Student: The target is a hypervirulence associated TUDOR domain-containing protein from leotiomyceta, possibly just one domain: MSEIIKDKDGQPIQEGDDVFTPIRGGKHQGEVEKIVTTQEEAKAENVKNPPKVLFTDQHGHGVSHNPETLRHVDK

The starting antibody Fv is: VH: QVQLVQSGAEVKKPGASVKVSCKAFGYTFTLGSITWVRQAPGQGLEWVGWILLRRGKTNYAQKFQGRVTMTRDTSISTAYMELSRLRSDDTAVYYCAREYWSGVDGDLKYYWGQGTMVTVSS VL: DIQMTQSPSSVSASVGDRVTIACRASQSISNYLNWYQQRPGKAPQLLIYAATNLESGVPSRFSGSGSGTDFTLTINSLQPEDFATYYCQQRYETPETFGGGTKLEIK

The predicted pose of the binder on its target:
């Protein structure tokens, strides 16, 4: 059984999904660019402690978040 | 280990265009962004804009809207900045920069190219 | 846009002095502030990221403090190689903006 990376609400996360997490004064929101699940991937992207979800937020920051801190943006 | 290598110096006349390249080494070029910053001689640093590498979405500073175009060719790990209708006050060193991921475990770091001098003179 | 007001614009100091450079944002930028050193003819080099974190290889005489709107770069016991121009940069939102710079000159 493949590992399925899920958001805070239990929804599977895939590249291209719109996700967000709350931060002080608002939220980080963006389109998922990569899901890092292995140490090799983490080293290649210079992030720690996979799994991590990588996206660029609405302010242009490249951000790395734990999957369980994210939610999908409602349509 | 991240390295950004820019194209060489350019001399242009007013009204011309210039296209500066920025070739990336040591990371996955399809992710994140490339930011462009310039510095006129004896002046401070000025943000020009960025390009998101996955989809090519751009964000330009208002003063450059209509004159700047940022593109990338992911097959050769290269970003480009083209500035048109050049005038003498566009004379500057143009830098590209690459951000690593920030947030829970990431850092708020840029890695800078060596700069490209663009001189606009009659 | 977020304005970054940097002061002083220049400072004259001697080797061994302690210098502080201030940077104020026109609105809160949390800790999304970098400090750079730029020597003539060179690209800016990162000194401090996220307001307080020392970049690898940067001497410990450099330190950063502050959050929100008021930030300070401190250089303890100036060395000859520290005579350069220093810039702050906010990375809280686009357009990412820089302070006007502080030129540190030998007295």
């Amino acid at each position: 059984m493949s590992e399925i990376i899920k958001d805070k609400d239990g929804q599977p996360i895939q590249e291209g999904d719109d996700v967000f997490t709350p931060i002080r004064g608002g939220k980080h929101q963006g389109e998922v660019e990569k899901i890092v699940t292995t140490q090799e991937e983490a080293k290649a992207e210079n992030v720690k402690n996979p799994p991590k979800v990588l996206f660029t937020d609405q302010h242009g920051h490249g951000v790395s978040h734990n999957p369980e801190t994210l939610r999908h943006v409602d349509k | 280990q991240v390295q950004l290598v820019q194209s060489g110096a350019e001399v242009k006349k007013p009204g011309a265009s210039v296209k500066v390249s920025c070739k990336a080494f040591g990371y996955t070029f399809t992710l994140g962004s490339i930011t462009w910053v310039r510095q006129a001689p004896g002046q401070g640093l000025e943000w020009v804009g960025w390009i998101l590498l996955r989809r090519g979405k751009t964000n330009y500073a208002q003063k450059f809207q209509g004159r700047v175009t940022m593109t990338r060719d992911t097959s050769i790990s290269t970003a480009y900045m083209e500035l048109s209708r050049l005038r003498s006050d566009d004379t500057a060193v143009y830098y590209c920069a690459r951000e690593y991921w920030s947030g829970v475990d990431g850092d708020l770091k840029y890695y800078w190219g060596q700069g490209t001098m663009v001189t606009v003179s009659s | 846009d977020i304005q970054m007001t940097q002061s002083p614009s220049s400072v004259s100091a001697s080797v061994g002095d302690r210098v502080t450079i201030a940077c104020r944002a026109s609105q809160s930028i949390s800790n999304y502030l970098n400090w750079y050193q730029q020597r003539p003819g060179k690209a800016p080099q990162l000194l401090i990221y996220a307001a307080t974190n020392l970049e690898s290889g940067v001497p410990s005489r450099f330190s950063g403090s502050g959050s929100g709107t008021d930030f300070t770069l401190t250089i303890n016991s100036l060395q000859p190689e520290d005579f350069a121009t220093y810039y702050c940069q906010q990375r809280y939102e686009t357009p990412e903006t820089f302070g006007g710079g502080t030129k540190l000159e030998i007295k």

How does it sit?

Tutor: Every structure and outcome here is computed rather than measured. Numbering is sequential along each chain; antibody residues are marked VH or VL, and unmarked residues are the target's. CDR-H3 pairs its backbone with a target strand at Gly62 and Ser64, while VH Trp101 lies against Val47, Leu54 and Val63. The other VH loops meet an acidic patch including Glu31, Glu33 and Glu45, and CDR-L3 reaches His59 and His61.

Student: VH Gly103 only grazes Ser64. What does G103L do?

Tutor: It ranks far worse than the start, which remains our reference. No reliable pose emerges; perhaps the loop needs glycine's small size or flexibility.

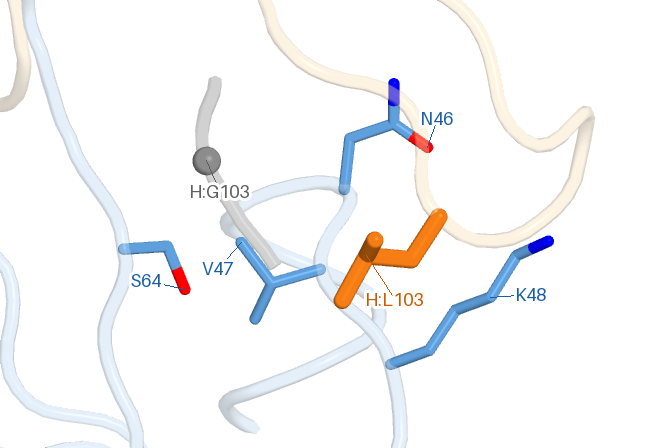
VH G103L overlaid on the reference pose near Asn46, Val47, Lys48 and Ser64, with the old side chain gray, the new orange and target residues blue. Throughout, dashed lines are the polar contacts of just the one model drawn; some don't hold up in repeat predictions, and the text doesn't count them.

Student: And VL Y32E, where the tyrosine brushes His28?

Tutor: The calculation strongly disfavors it and cannot place the antibody confidently. The ring may support neighboring loops in a way a charged glutamate cannot.

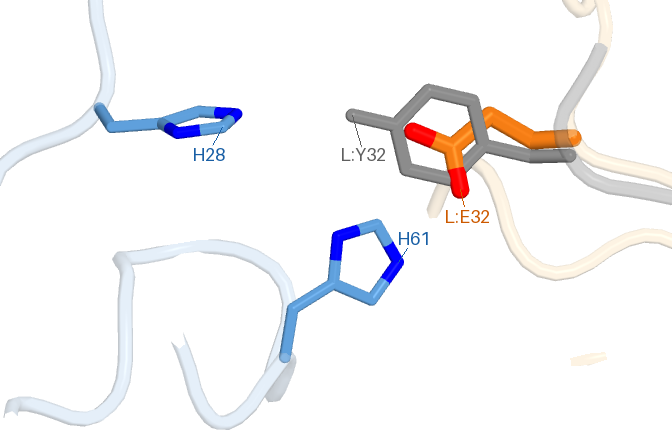
VL Y32E overlaid on the reference pose near His28 and His61.

Student: VH Glu99 rests against His61 and hydrogen-bonds to the Gly62 backbone. What about E99D?

Tutor: It ranks better and becomes the reference. Aspartate keeps the Gly62 bond, and VL Glu96 gains one to His61, although VH Trp101 loses its bond to Glu45. The shorter acid probably leaves more room around His61.

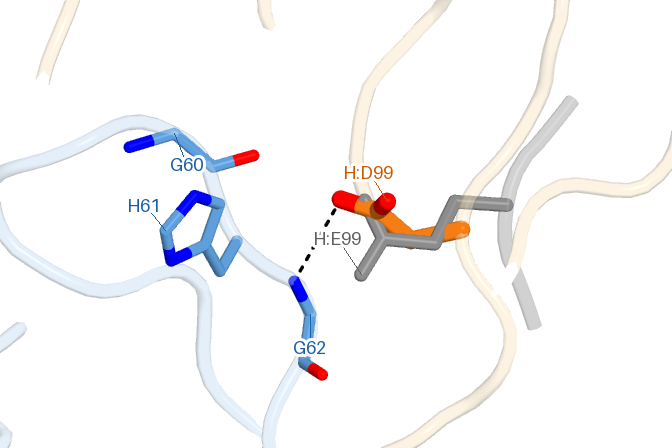
VH E99D beside Gly60, His61 and Gly62.

Student: Suppose VH D99S replaces that Gly62 partner, together with VL N31D, where the asparagine skims Arg24?

Tutor: That variant ranks worse. VH Ser99 makes no stable contact, the bond from VL Glu96 to His61 disappears, and VL Asp31 still only skims Arg24. Despite gains elsewhere, serine may be too short here, though the two mutations aren't separated.

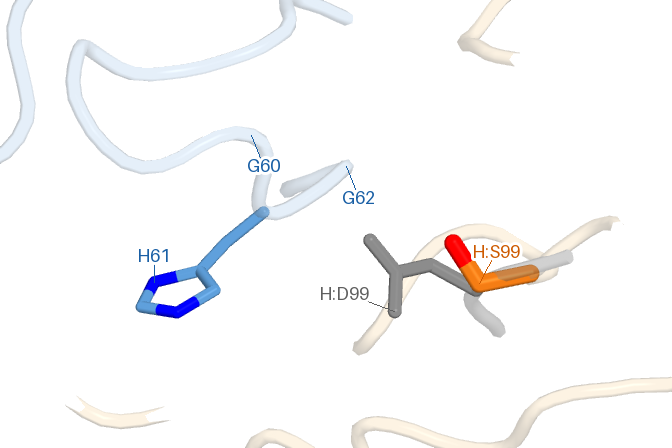
VH D99S beside Gly60, His61 and Gly62.

Student: VH Ser102 pairs backbones with Gly62 and Ser64, and VL Glu96 bonds to His61. How does VH S102T/VL E96H fare?

Tutor: It is computed to be highly unfavorable, with no dependable pose. A branched threonine could crowd the strand pairing, or His61 could miss its acidic partner.

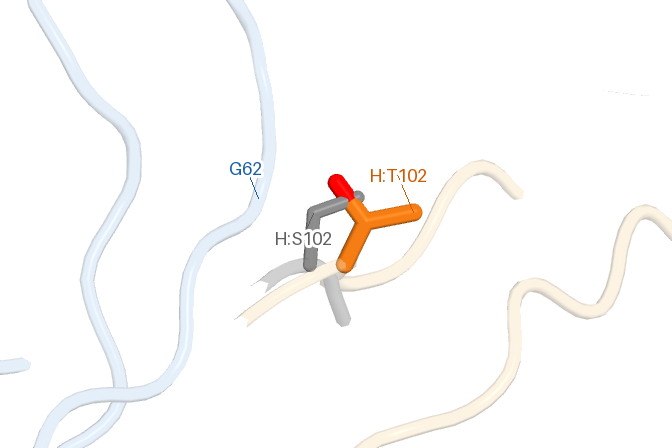
VH S102T beside Gly62.

Student: What about VL N31R/E96R, changing the light Arg24 contact and that same His61 partner?

Tutor: This ranks far worse, and its placement is uncertain. Positive charge near Arg24 and His61 may be unwelcome. Both variants lacking VL Glu96 are disfavored, but each carries a second mutation.

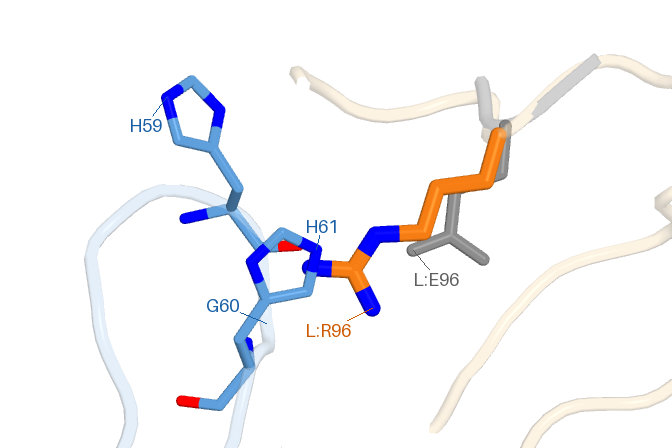
VL E96R overlaid on the reference pose near His59, Gly60 and His61.

Student: VH Leu31 lies against Glu33 and Lys34, and the backbone of VL Arg91 bonds to His61. What happens with VH L31H/VL R91Y?

Tutor: It is strongly disfavored. VH His31 keeps Glu33, loses Lys34 and bonds to Glu45, while VH Thr28 loses its own Glu45 bond. VL Tyr91 touches His61 without the backbone bond. These exchanges may cost more than the new contacts return.

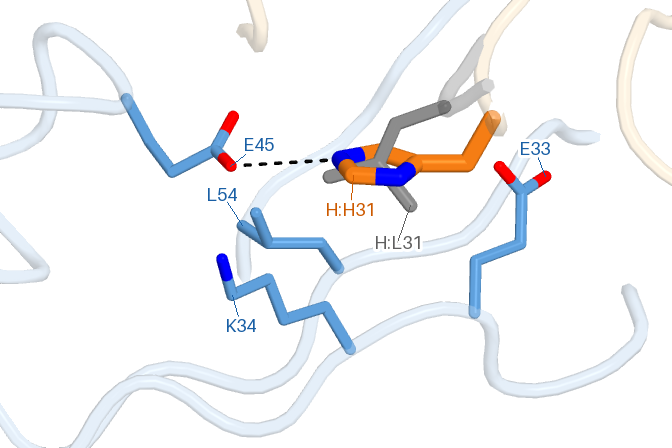
VH L31H among Glu33, Lys34, Glu45 and Leu54.

Student: VH Leu108 contacts His61, and VL Tyr92 bonds to the Gly25 backbone. And VH L108Y/VL Y92K?

Tutor: The calculation favors the pair, so both join the reference. VH Tyr108 lies against His28 and His61 and hydrogen-bonds to His28, while VL Lys92 only grazes His59 and His61. VL Glu96 loses its His61 bond. An aromatic ring with a hydroxyl plausibly suits the two histidines, but neither mutation can take sole credit.

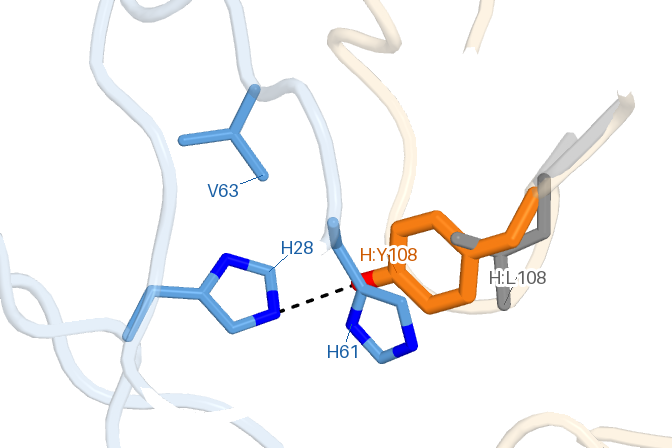
VH L108Y near His28, His61 and Val63.

Student: VH Thr28 bonds to Glu45, and VH Asp105 now touches Ile23. What does VH T28L/D105K give?

Tutor: A far worse ranking, without a trustworthy pose. Leucine cannot supply threonine's side-chain hydrogen bond, and the charge reversal might disturb CDR-H3; either could matter.

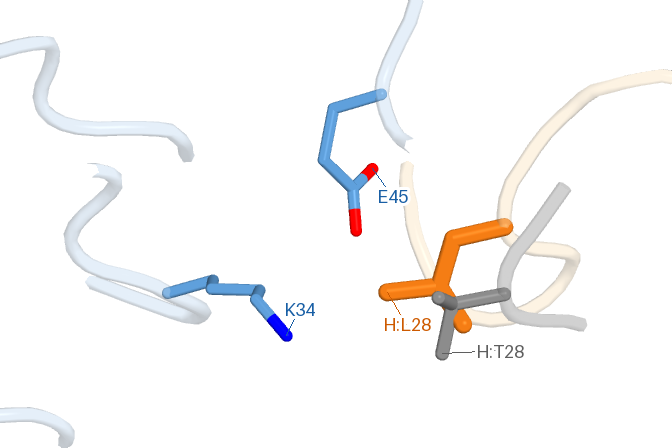
VH T28L near Lys34 and Glu45.

Student: VH Trp101 touches Glu45, Val47, Leu54, Phe55, Gly62 and Val63. How about W101I?

Tutor: It is computed to be very unfavorable, and no convincing complex forms. Isoleucine is hydrophobic, but probably cannot cover this patch as a broad, flat ring does.

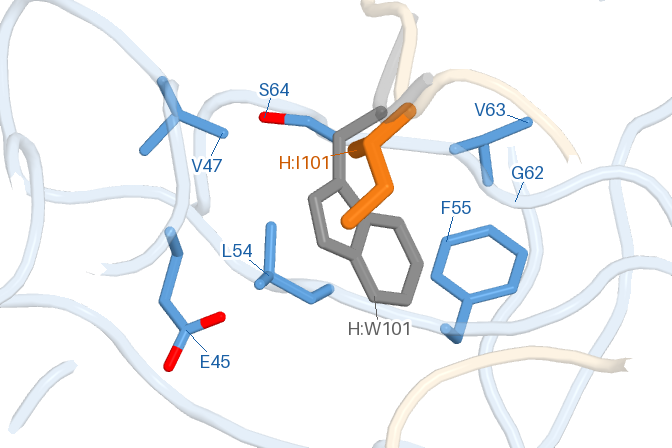
VH W101I among Val47, Leu54, Phe55 and Val63.

Student: And VH W101F, against the same patch?

Tutor: It ranks worse than the reference, a milder drop than with isoleucine. Phenylalanine retains Leu54, Gly62 and Val63 but loses Glu45, Val47 and Phe55. That suggests both aromatic shape and reach matter.

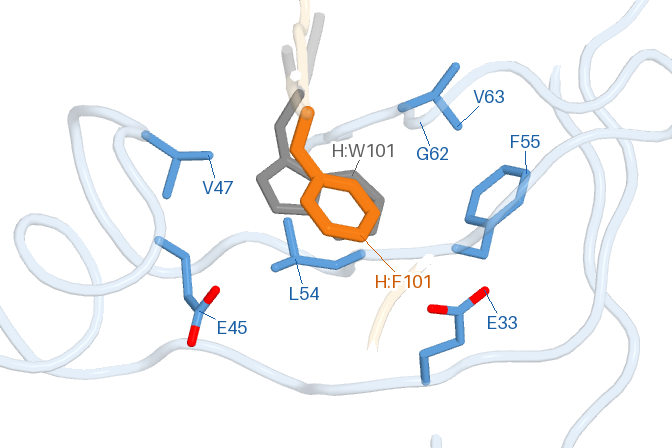
VH W101F among Glu45, Val47, Leu54 and Val63.

Student: Back at VH Gly103, with its faint Ser64 contact, what does G103S do?

Tutor: The calculation strongly disfavors it, leaving the pose unresolved. Since small serine fares like leucine, the loop may need a backbone conformation that glycine adopts most easily.

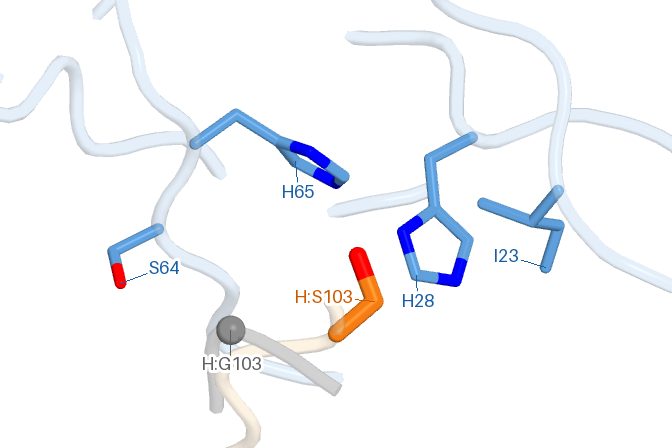
VH G103S near Ile23, His28, Ser64 and His65.

Student: What about VH S102A, at the residue pairing with Gly62 and Ser64?

Tutor: It ranks far better and becomes the reference. Both backbone bonds persist. VH Trp50 and VH Trp101 gain bonds to the backbones of His59 and Glu45, respectively, while VH Arg54 loses its Glu15 salt bridge. Alanine may avoid burying a poorly satisfied hydroxyl, though the unchanged local contacts don't explain so large a gain.

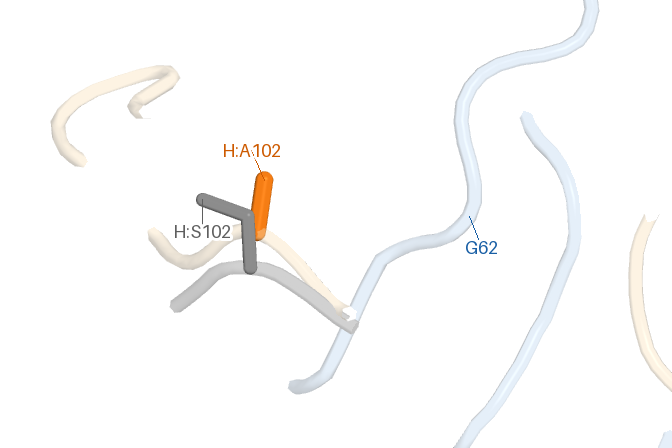
VH S102A beside Gly62.

Student: VH Ala102 now holds that pairing, and VH Tyr108 engages His28 and His61. How does VH A102W/Y108E compare?

Tutor: It ranks far worse. VH Trp102 preserves the pairing, but VH Glu108 has no lasting contact, and CDR-H1 loses contacts with Glu45 and Asn46. The missing tyrosine, the added bulk or both could be responsible.

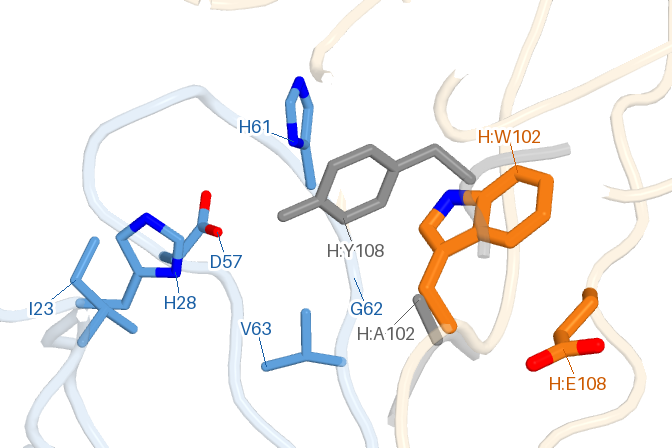
VH A102W/Y108E near Ile23, His28, His61 and Gly62.

Student: VH Trp101 now bonds to the Glu45 backbone and covers Val47, Leu54, Gly62 and Val63. What does W101I do in this reference?

Tutor: It is again strongly disfavored, with no reliable pose. VH Ala102 apparently cannot compensate for losing the ring.

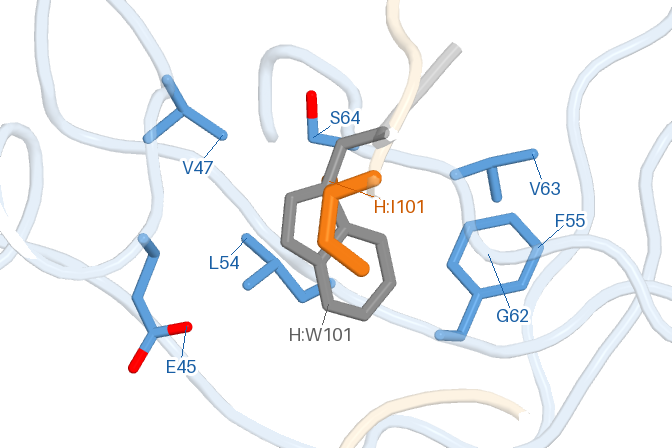
VH W101I among Glu45, Val47, Leu54 and Val63.

Student: Which design ranks best overall?

Tutor: The one carrying VH E99D/S102A/L108Y and VL Y92K. It ranks far better than the start, and its interface is confidently predicted: VH: QVQLVQSGAEVKKPGASVKVSCKAFGYTFTLGSITWVRQAPGQGLEWVGWILLRRGKTNYAQKFQGRVTMTRDTSISTAYMELSRLRSDDTAVYYCARDYWAGVDGDYKYYWGQGTMVTVSS VL: DIQMTQSPSSVSASVGDRVTIACRASQSISNYLNWYQQRPGKAPQLLIYAATNLESGVPSRFSGSGSGTDFTLTINSLQPEDFATYYCQQRKETPETFGGGTKLEIK

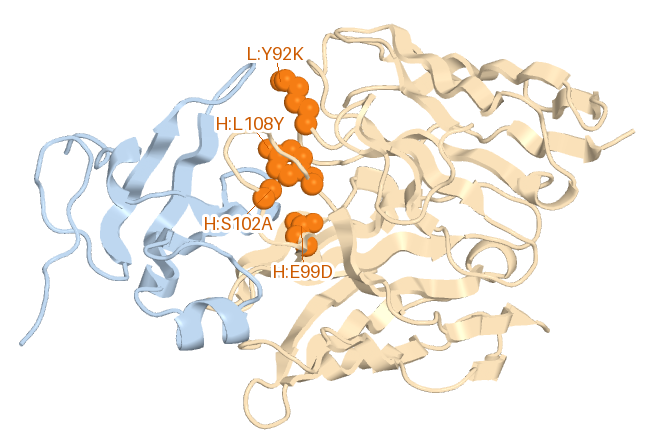
The final complex, with the target pale blue, the binder pale orange and side chains that differ from the start as orange spheres.

Student: So what does this target want from a binder?

Tutor: The predictions favor a CDR-H3 that pairs with the target strand at Gly62 and Ser64. It carries a short acid at VH 99, tryptophan at VH 101 over the hydrophobic patch, alanine at VH 102 and glycine at VH 103. On the less direct evidence of paired mutations, they also favor VH Tyr108 and VL Glu96 by the target's histidines, with VH Thr28 and VH Leu31 near Glu45. They argue against shrinking VH Trp101, adding a side chain at VH 103 or replacing VL Tyr32 with an acid. More tentatively, they disfavor an acid at VH 108 and arginines at VL 31 and VL 96.